The target was a UspA domain-containing protein.

Target sequence: MERILVVMKPANTNFLAGIHALNLAKRISAKVFFLLIFPYPPRQSGPHTEGQDEATLKRGVEGLIDEARSDGITVDYYTAYGNYESELVGFVQEKKVTLLVVENEPGQGNHAQRSKELLDKLHHRINCRIEVVNEKPNAQERKD

Starting nanobody, numbered sequentially along the chain: EVQLVESGGGLVQAGGSLRLSCVASGIDISNDTLAWYRQPPGNERDWVATIYKRLTFYADSVKGRFTVSRDNAKNTLYLQMNSLEPEDTATYYCWDFNTDIWGQGTLVTVSS

Predicted structure:
């Protein structure tokens, strides 16, 4: 049975990775995990006052979970605070994840290159398939 | 053949409203994940809104002003755009996530 992990950060606002994972899970009867990773608590490492963004992300994920459970999908939701790579790798190992679904992080500059660099690092640390869901449109590459 | 055809674009004054339509043919979109994207002149295409079952999601720049909806009887996706700003000027595209099919776009121009 496939065990699909969706990893999300506060900057993930379109939820396409989550929607993709849930649609796949319905087709193949997979279990889905949502892992929401937040930076360190604000008291220590930096000025992370994103409590509103955390609440917004949780609310969106809770909506997706409610819809998924009404469709009979087995889905669980977790939060973690810490280093993104470390929390993700640990979760993959602990829950025996078989497919990791990530979304490109929106941001300035070369966000696509940063996502590629992260994926390159992850490939040697985890032993499961990784799928990147892009929010970037692709209309000029229409298929016949 | 699956086709998505956008309409409803045009020239509108700042503060005005427009309703865009995206009519699907060759596919039933009632259970699909659908989205609106826009491409401002000289820029990359940006996400605007997504509809998934009864849930809707919006980019921060359009929250409270834009509403995505669908009419399954007409096989049509809508984008209601209120309180338009010049920064909303773009070609608007609909996208069916399940089939990866895009429409050809409809131009919205918001004048000051």
């Amino acid at each position: 049975m496939e065990r699909i992990l969706v990893v999300m950060k506060p900057a993930n606002t379109n939820f396409l990775a989550g929607i993709h994972a849930l649609n796949l899970a319905k087709r193949i009867s997979a279990k889905v995990f949502f892992l929401l990773i937040f930076p360190y608590p604000p008291r220590q490492s930096g000025p992370h006052t994103e409590g509103q963004d955390e609440a917004t992300l949780k609310r969106g994920v809770e909506g997706l979970i409610d819809e998924a459970r009404s469709d009979g999908i087995t889905v669980d939701y977790y939060t973690a605070y810490g280093n993104y790579e470390s929390e993700l790798v640990g979760f993959v190992q602990e829950k025996k994840v078989t497919l990791l679904v990530v979304e490109n992080e929106p941001g300035q500059g070369n966000h696509a290159q940063r996502s590629k660099e992260l994926l390159d690092k992850l490939h040697h640390r985890i032993n499961c398939r990784i799928e990147v869901v892009n929010e970037k449109p692709n209309a000029q590459e229409r298929k016949d | 053949e699956v086709q998505l055809v956008e309409s409803g674009g045009g020239l509108v004054q700042a503060g005005g409203s427009l309703r865009l339509s995206c009519v699907a043919s060759g596919i039933d979109i009632s259970n699909d994940t659908l989205a609106w994207y826009r491409q401002p002149p000289g820029n990359e295409r940006d996400w605007v809104a997504t509809i998934y079952k009864r849930l809707t999601f919006y980019a921060d720049s359009v929250k409270g002003r834009f509403t995505v909806s669908r009419d399954n009887a007409k096989n049509t996706l809508y984008l209601q755009m209120n309180s338009l700003e010049p920064e909303d000027t773009a070609t608007y595209y609909c996208w069916d996530f399940n089939t990866d099919i895009w429409g050809q776009g409809t131009l919205v121009t918001v004048s000051s």

All structures and binding outcomes here are predictions, with no experiment behind them.

## Mutant 1: L55R+F97H

In the L55R+F97H mutant, the binder's predicted hold on the target was far weaker. L55, in CDR2, had rested against target G63, L64 and E67, and F97, in CDR3, against target L16 and H20. The mutant could not be placed reliably. Making two hydrophobic contacts polar probably hurt, though their effects could not be separated.

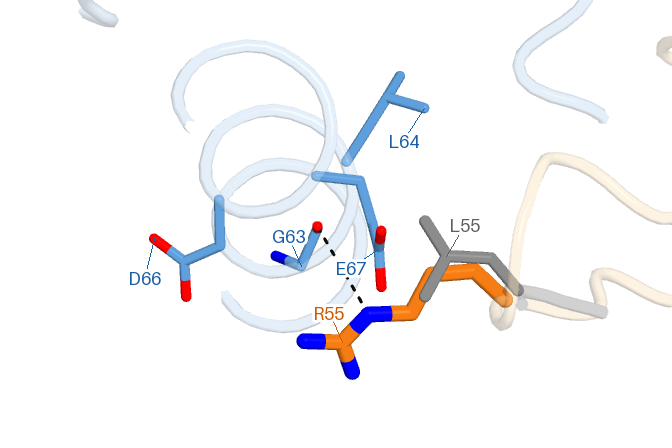
Binder L55R near target G63, L64 and E67, with the old side chain gray, the new one orange and target residues blue. Here and below, any dashes link polar atoms that lie close in one sampled model; some don't hold up in repeat predictions, and the text doesn't count them.

## Mutant 2: Y52W

Y52W in the binder's CDR2 greatly strengthened predicted binding, and this mutant became the incumbent, the design on which later ones were built. Tyrosine had touched target I19 and L64. Tryptophan kept both, reached L22 and E67, and hydrogen-bonded to N23. The larger indole apparently filled this helical surface better.

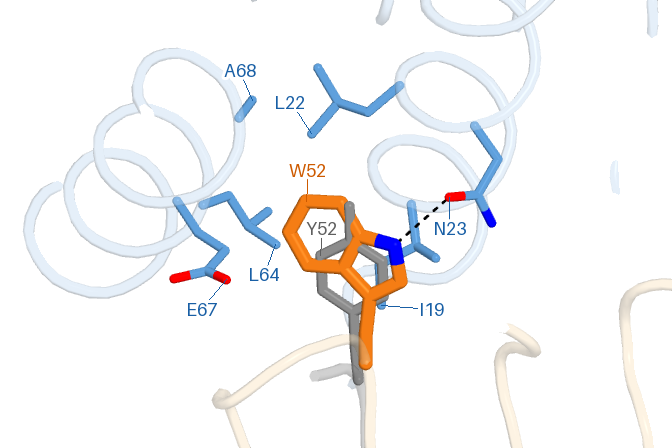
Binder Y52W among target I19, L22, N23, L64 and E67.

## Mutant 3: K53E+F97T

With K53E+F97T included, the binder was predicted to fall far below the incumbent. K53, in CDR2, had formed a salt bridge with target D71 and lain against E67, while binder F97 had covered target L16, H20 and V133. No dependable complex emerged. Charge repulsion, loss of the ring, or both could have been responsible.

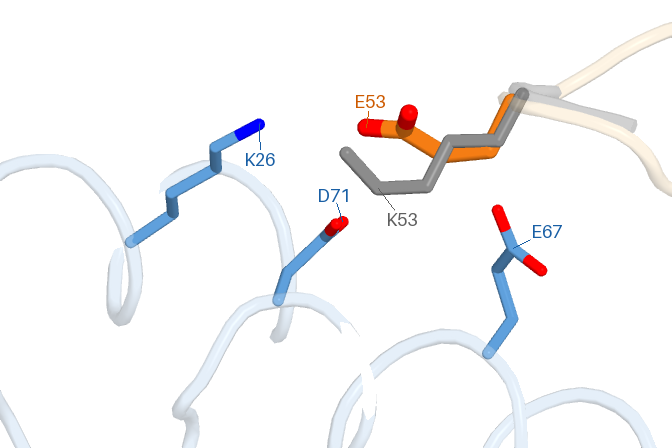
Binder K53E beside target K26, E67 and D71.

## Mutant 4: R54K+N98Q

In the R54K+N98Q mutant, the modelled hold was essentially unchanged, and the incumbent stayed. In CDR2, a salt bridge from R54 to target E67 dwindled to a glancing contact. In CDR3, Q98 grazed target N23, where asparagine had lacked a steady partner. That salt bridge seemed dispensable, at least in this pairing.

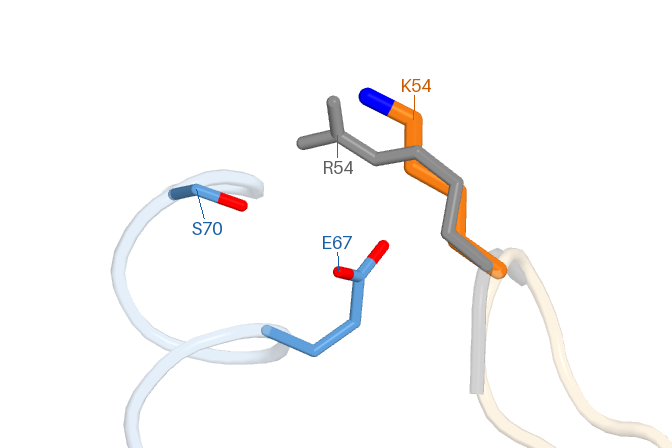
Binder R54K beside target E67 and S70.

## Mutant 5: W52D+L55R

W52D+L55R in the binder sharply weakened predicted binding. W52 had spanned target I19, L22, N23, L64 and E67, with binder L55 sharing the last two. The mutant found no convincing position, plausibly because two charged groups now faced a largely hydrophobic patch.

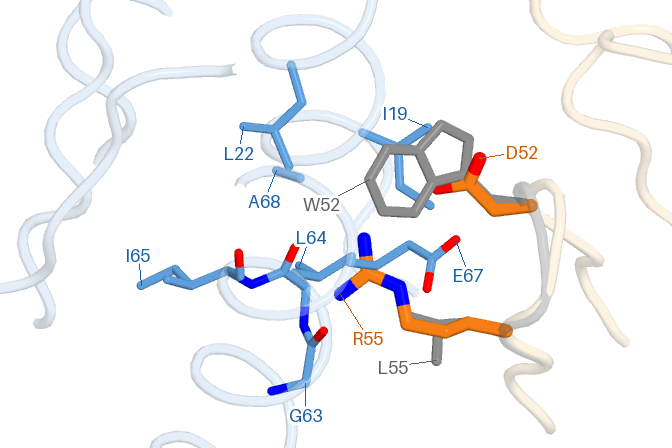
Binder W52D+L55R laid onto the earlier design's pose, near target I19, L22, L64 and E67.

## Mutant 6: W52I

Carrying W52I, the binder was expected to underperform the incumbent by a wide margin. Its placement became uncertain, so hydrophobicity alone seemed insufficient here. A short, branched isoleucine presumably could not match the indole's reach across target I19, L22 and L64, and its side chain could not hydrogen-bond to N23.

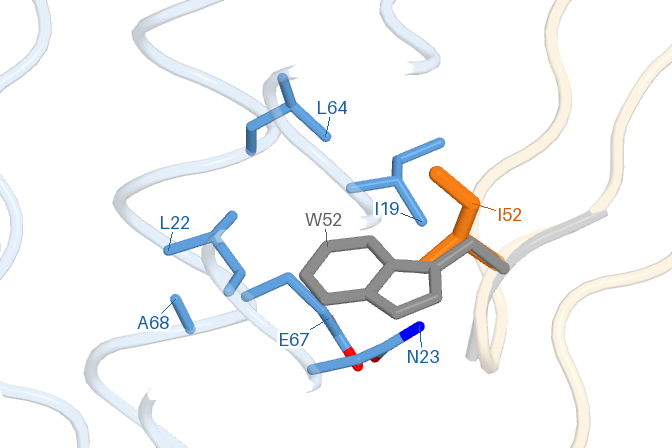
Binder W52I laid onto the earlier design's pose, near target I19, L22, N23 and L64.

## Mutant 7: F97Y

In the F97Y mutant, the computed hold was about the same, and the incumbent stood. The ring stayed against target L16 and H20, gaining a hydrogen bond to H20 but losing contact with V133. The gain and loss may have cancelled.

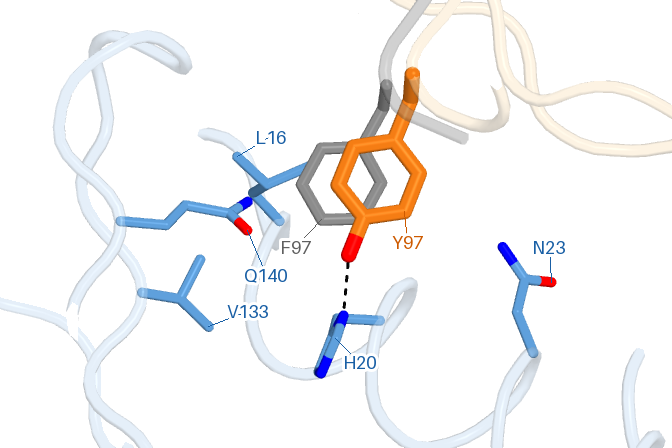
Binder F97Y near target L16, H20 and V133.

## Mutant 8: T33F+L55I

T33F+L55I in the binder greatly weakened modelled binding. T33, in CDR1, had touched target I19, and binder L55 had met target L64 and E67. The new contacts could not be read with confidence. Either a bulky ring at 33 or altered branching at 55 might have spoiled the fit.

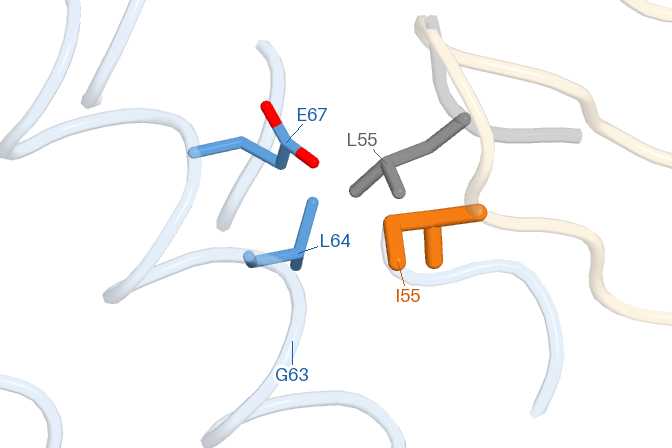
Binder L55I beside target G63, L64 and E67.

## Mutant 9: N98F

With N98F included, the binder was predicted to trail far behind the incumbent. Neither asparagine nor phenylalanine at this CDR3 position made a lasting target contact, so the contacts did not explain the drop.

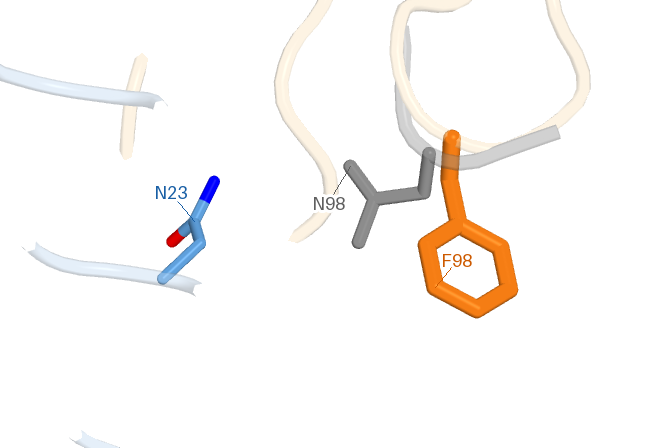
Binder N98F with target N23.

## Mutant 10: F97Y+N98D

In the F97Y+N98D mutant, the predicted hold was stronger, and both replacements were carried forward. Y97 again lay against target L16 and hydrogen-bonded to H20, while binder D98 brushed target N23. Since F97Y alone had been neutral, N98D seemed to make the difference, alone or with the tyrosine, though so faint a contact hardly explained why.

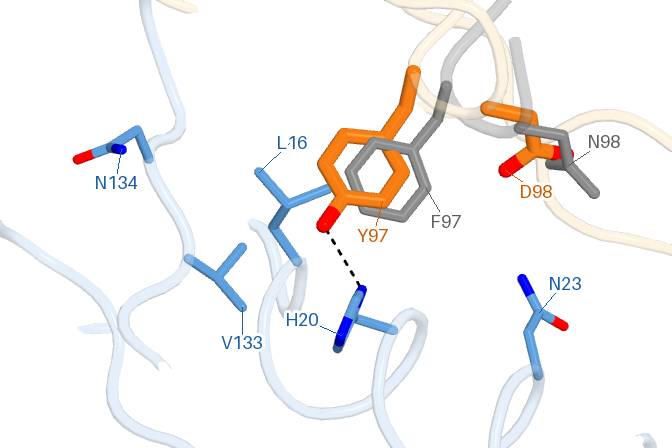
Binder F97Y+N98D near target L16, H20, N23 and V133.

## Mutant 11: F57L

F57L in the binder's CDR2 strengthened computed binding and was kept. Leucine met target F15 and L64, as phenylalanine had. Elsewhere, binder W47 reached target F15, and binder R54 gained hydrogen bonds to target E67 and S70, while binder T33 loosened from target I19 and N23. The smaller side chain may have let its neighbours settle more favorably.

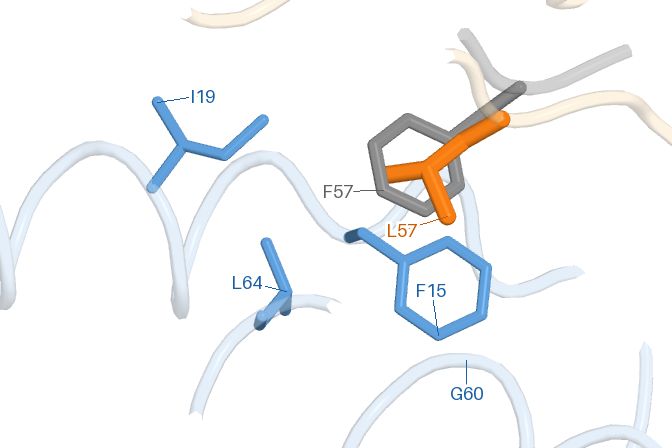
Binder F57L among target F15, I19, G60 and L64.

## Mutant 12: D28N

With D28N, the binder was expected to track the incumbent closely, and the replacement was not adopted. Neither side chain at this CDR1 position engaged the target steadily, consistent with the lack of effect.

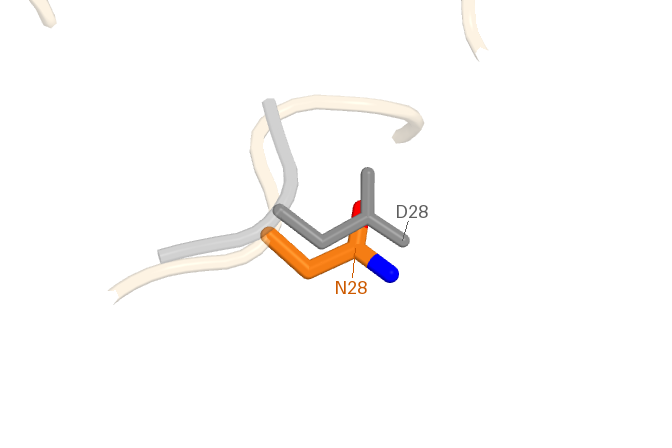
Binder D28N, with no target residue close enough to draw.

## Mutant 13: D28N+D100N

In the D28N+D100N mutant, the modelled hold was stronger, making it the incumbent. N28 remained unengaged, and N100, in CDR3, skimmed target R142, where aspartate had had no steady partner. The binder's framework gained contacts, Y37 with target P137 and E44 with target K136. Because D28N alone had been neutral, D100N probably contributed, perhaps indirectly, but it was never tested alone.

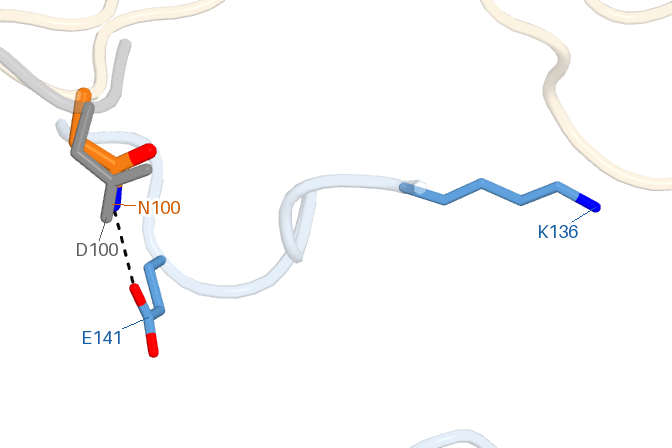
Binder D100N near target K136 and E141.

## Mutant 14: W52Y+N100D

W52Y+N100D in the binder, restoring two starting residues, weakened predicted binding. Tyrosine kept target I19, L64 and E67 but lost L22, A68 and the hydrogen bond to N23. Binder D100 formed a salt bridge with target K136, which lost its contact with binder E44. The new bridge apparently did not offset the losses.

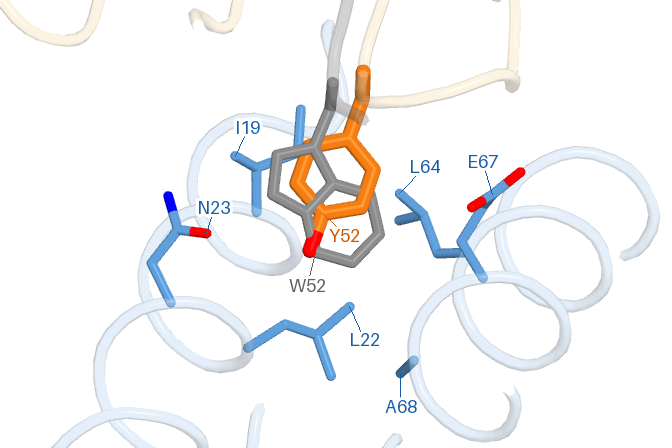
Binder W52Y among target I19, L22, N23, L64 and A68.

## Mutant 15: L57K

With L57K included, the binder was predicted to fall well short of the incumbent, by a large margin. Lysine kept leucine's contact with target F15 and hydrogen-bonded to the G60 backbone. However, binder Y37, E44 and W47 lost their respective contacts with target N14, K136 and F15. A long, charged side chain here probably unsettled the wider interface.

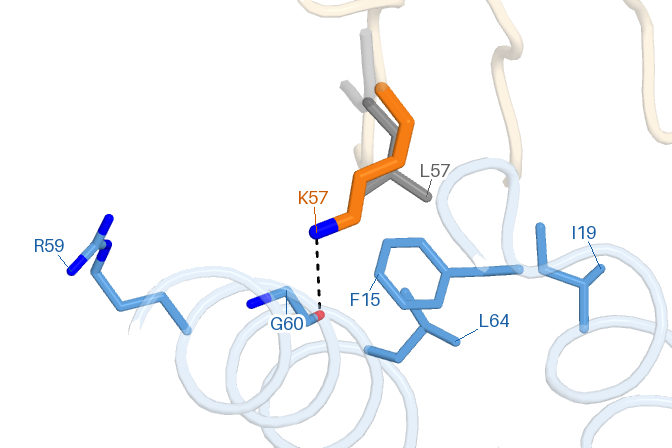
Binder L57K near target F15, G60 and L64.

## Mutant 16: L57W

In the L57W mutant, the computed hold was far weaker. Tryptophan reached beyond target F15 to I19 and L64, yet the same framework contacts disappeared as with lysine. That shared loss suggested that size mattered here, whatever the charge.

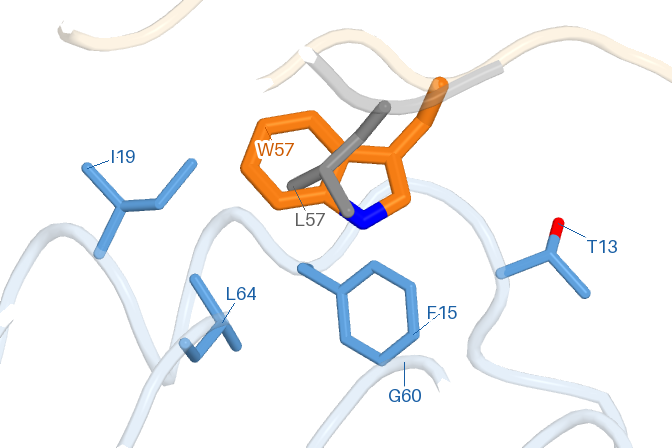
Binder L57W among target F15, I19 and L64.

## Mutant 17: T33F

T33F in the binder's CDR1 severely weakened predicted binding. Threonine had only skirted target I19 and N23, and phenylalanine left no trustworthy binding geometry. There was probably no room for a ring, which could also have accounted for the T33F+L55I result.

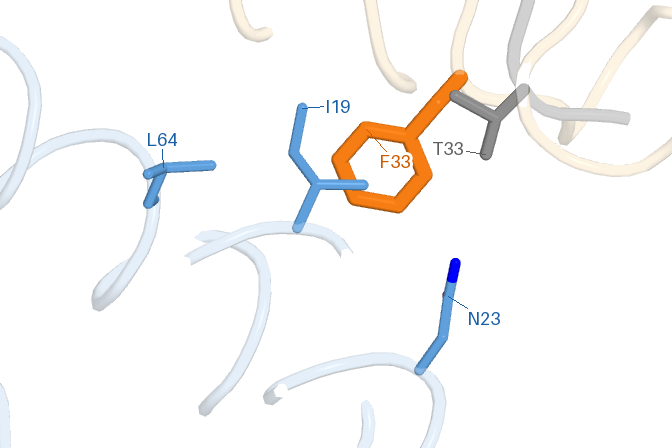
Binder T33F near target I19, N23 and L64.

## Mutant 18: L55R+L57Y

Carrying L55R+L57Y, the binder was expected to do far worse than the incumbent. R55 gave up target L64 for a salt bridge to E67 and a hydrogen bond to the G63 backbone. Binder Y57 kept target F15 and bonded to the backbone of G60 and L64. But the nanobody shifted, and its Y37, E44 and W47 parted from target P137, K136 and F15, respectively. The local bonds apparently came at the expense of the overall fit.

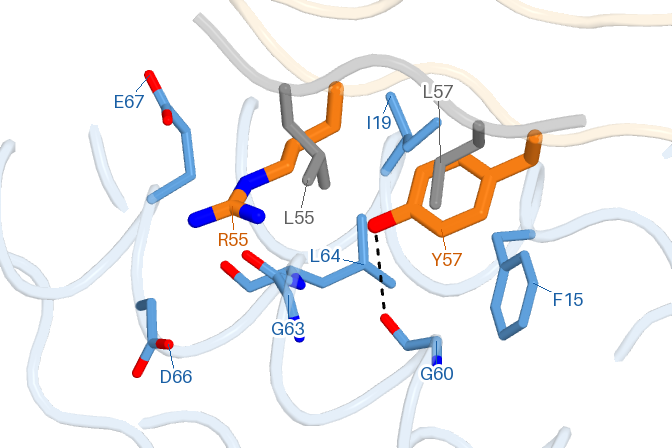
Binder L55R+L57Y near target F15, G60, G63, L64 and E67.

## The final design

Mutant 13 was the best overall, carrying D28N+Y52W+F57L+F97Y+N98D+D100N. It was predicted to bind far better than the starting nanobody, with a confidently modelled interface.

Final sequence: EVQLVESGGGLVQAGGSLRLSCVASGINISNDTLAWYRQPPGNERDWVATIWKRLTLYADSVKGRFTVSRDNAKNTLYLQMNSLEPEDTATYYCWDYDTNIWGQGTLVTVSS

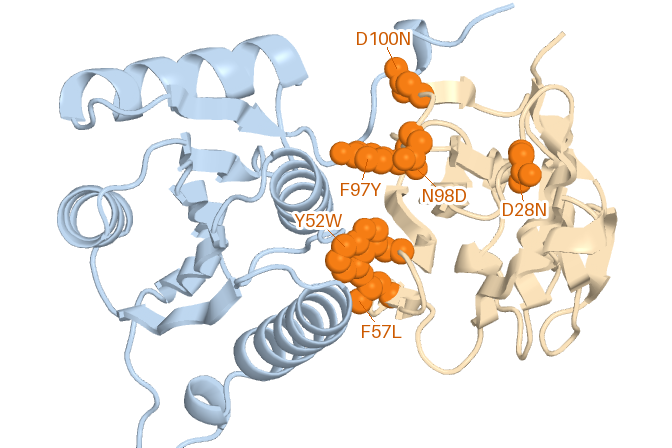
The whole final complex, with the target pale blue, the binder pale orange and side chains that differ from the start as orange spheres.

The predictions favored, above all, tryptophan at binder position 52, covering target I19, L22, L64, E67 and A68 while hydrogen-bonding to N23. Around it they favored leucines at 55 and 57, against the target's G63–E67 stretch and F15, and basic residues at 53 and 54, facing target D71 and E67.

In CDR3, they favored an aromatic residue at 97 against target L16 and H20, best as tyrosine paired with binder D98. Asparagines at binder 28 and 100 helped as a pair. Binder Y37, E44, W47, W95 and W102 were never varied, but extended the interface over target T13–L16 and K136–R142.

The predictions disfavored smaller residues at binder 52, phenylalanine at 33 or 98, and long or bulky side chains at 57. Arginine at 55, glutamate at 53, and histidine or threonine at 97 also looked worth avoiding, though each was tried only in combination. Extra contacts at one position did not pay when framework contacts were lost along the way.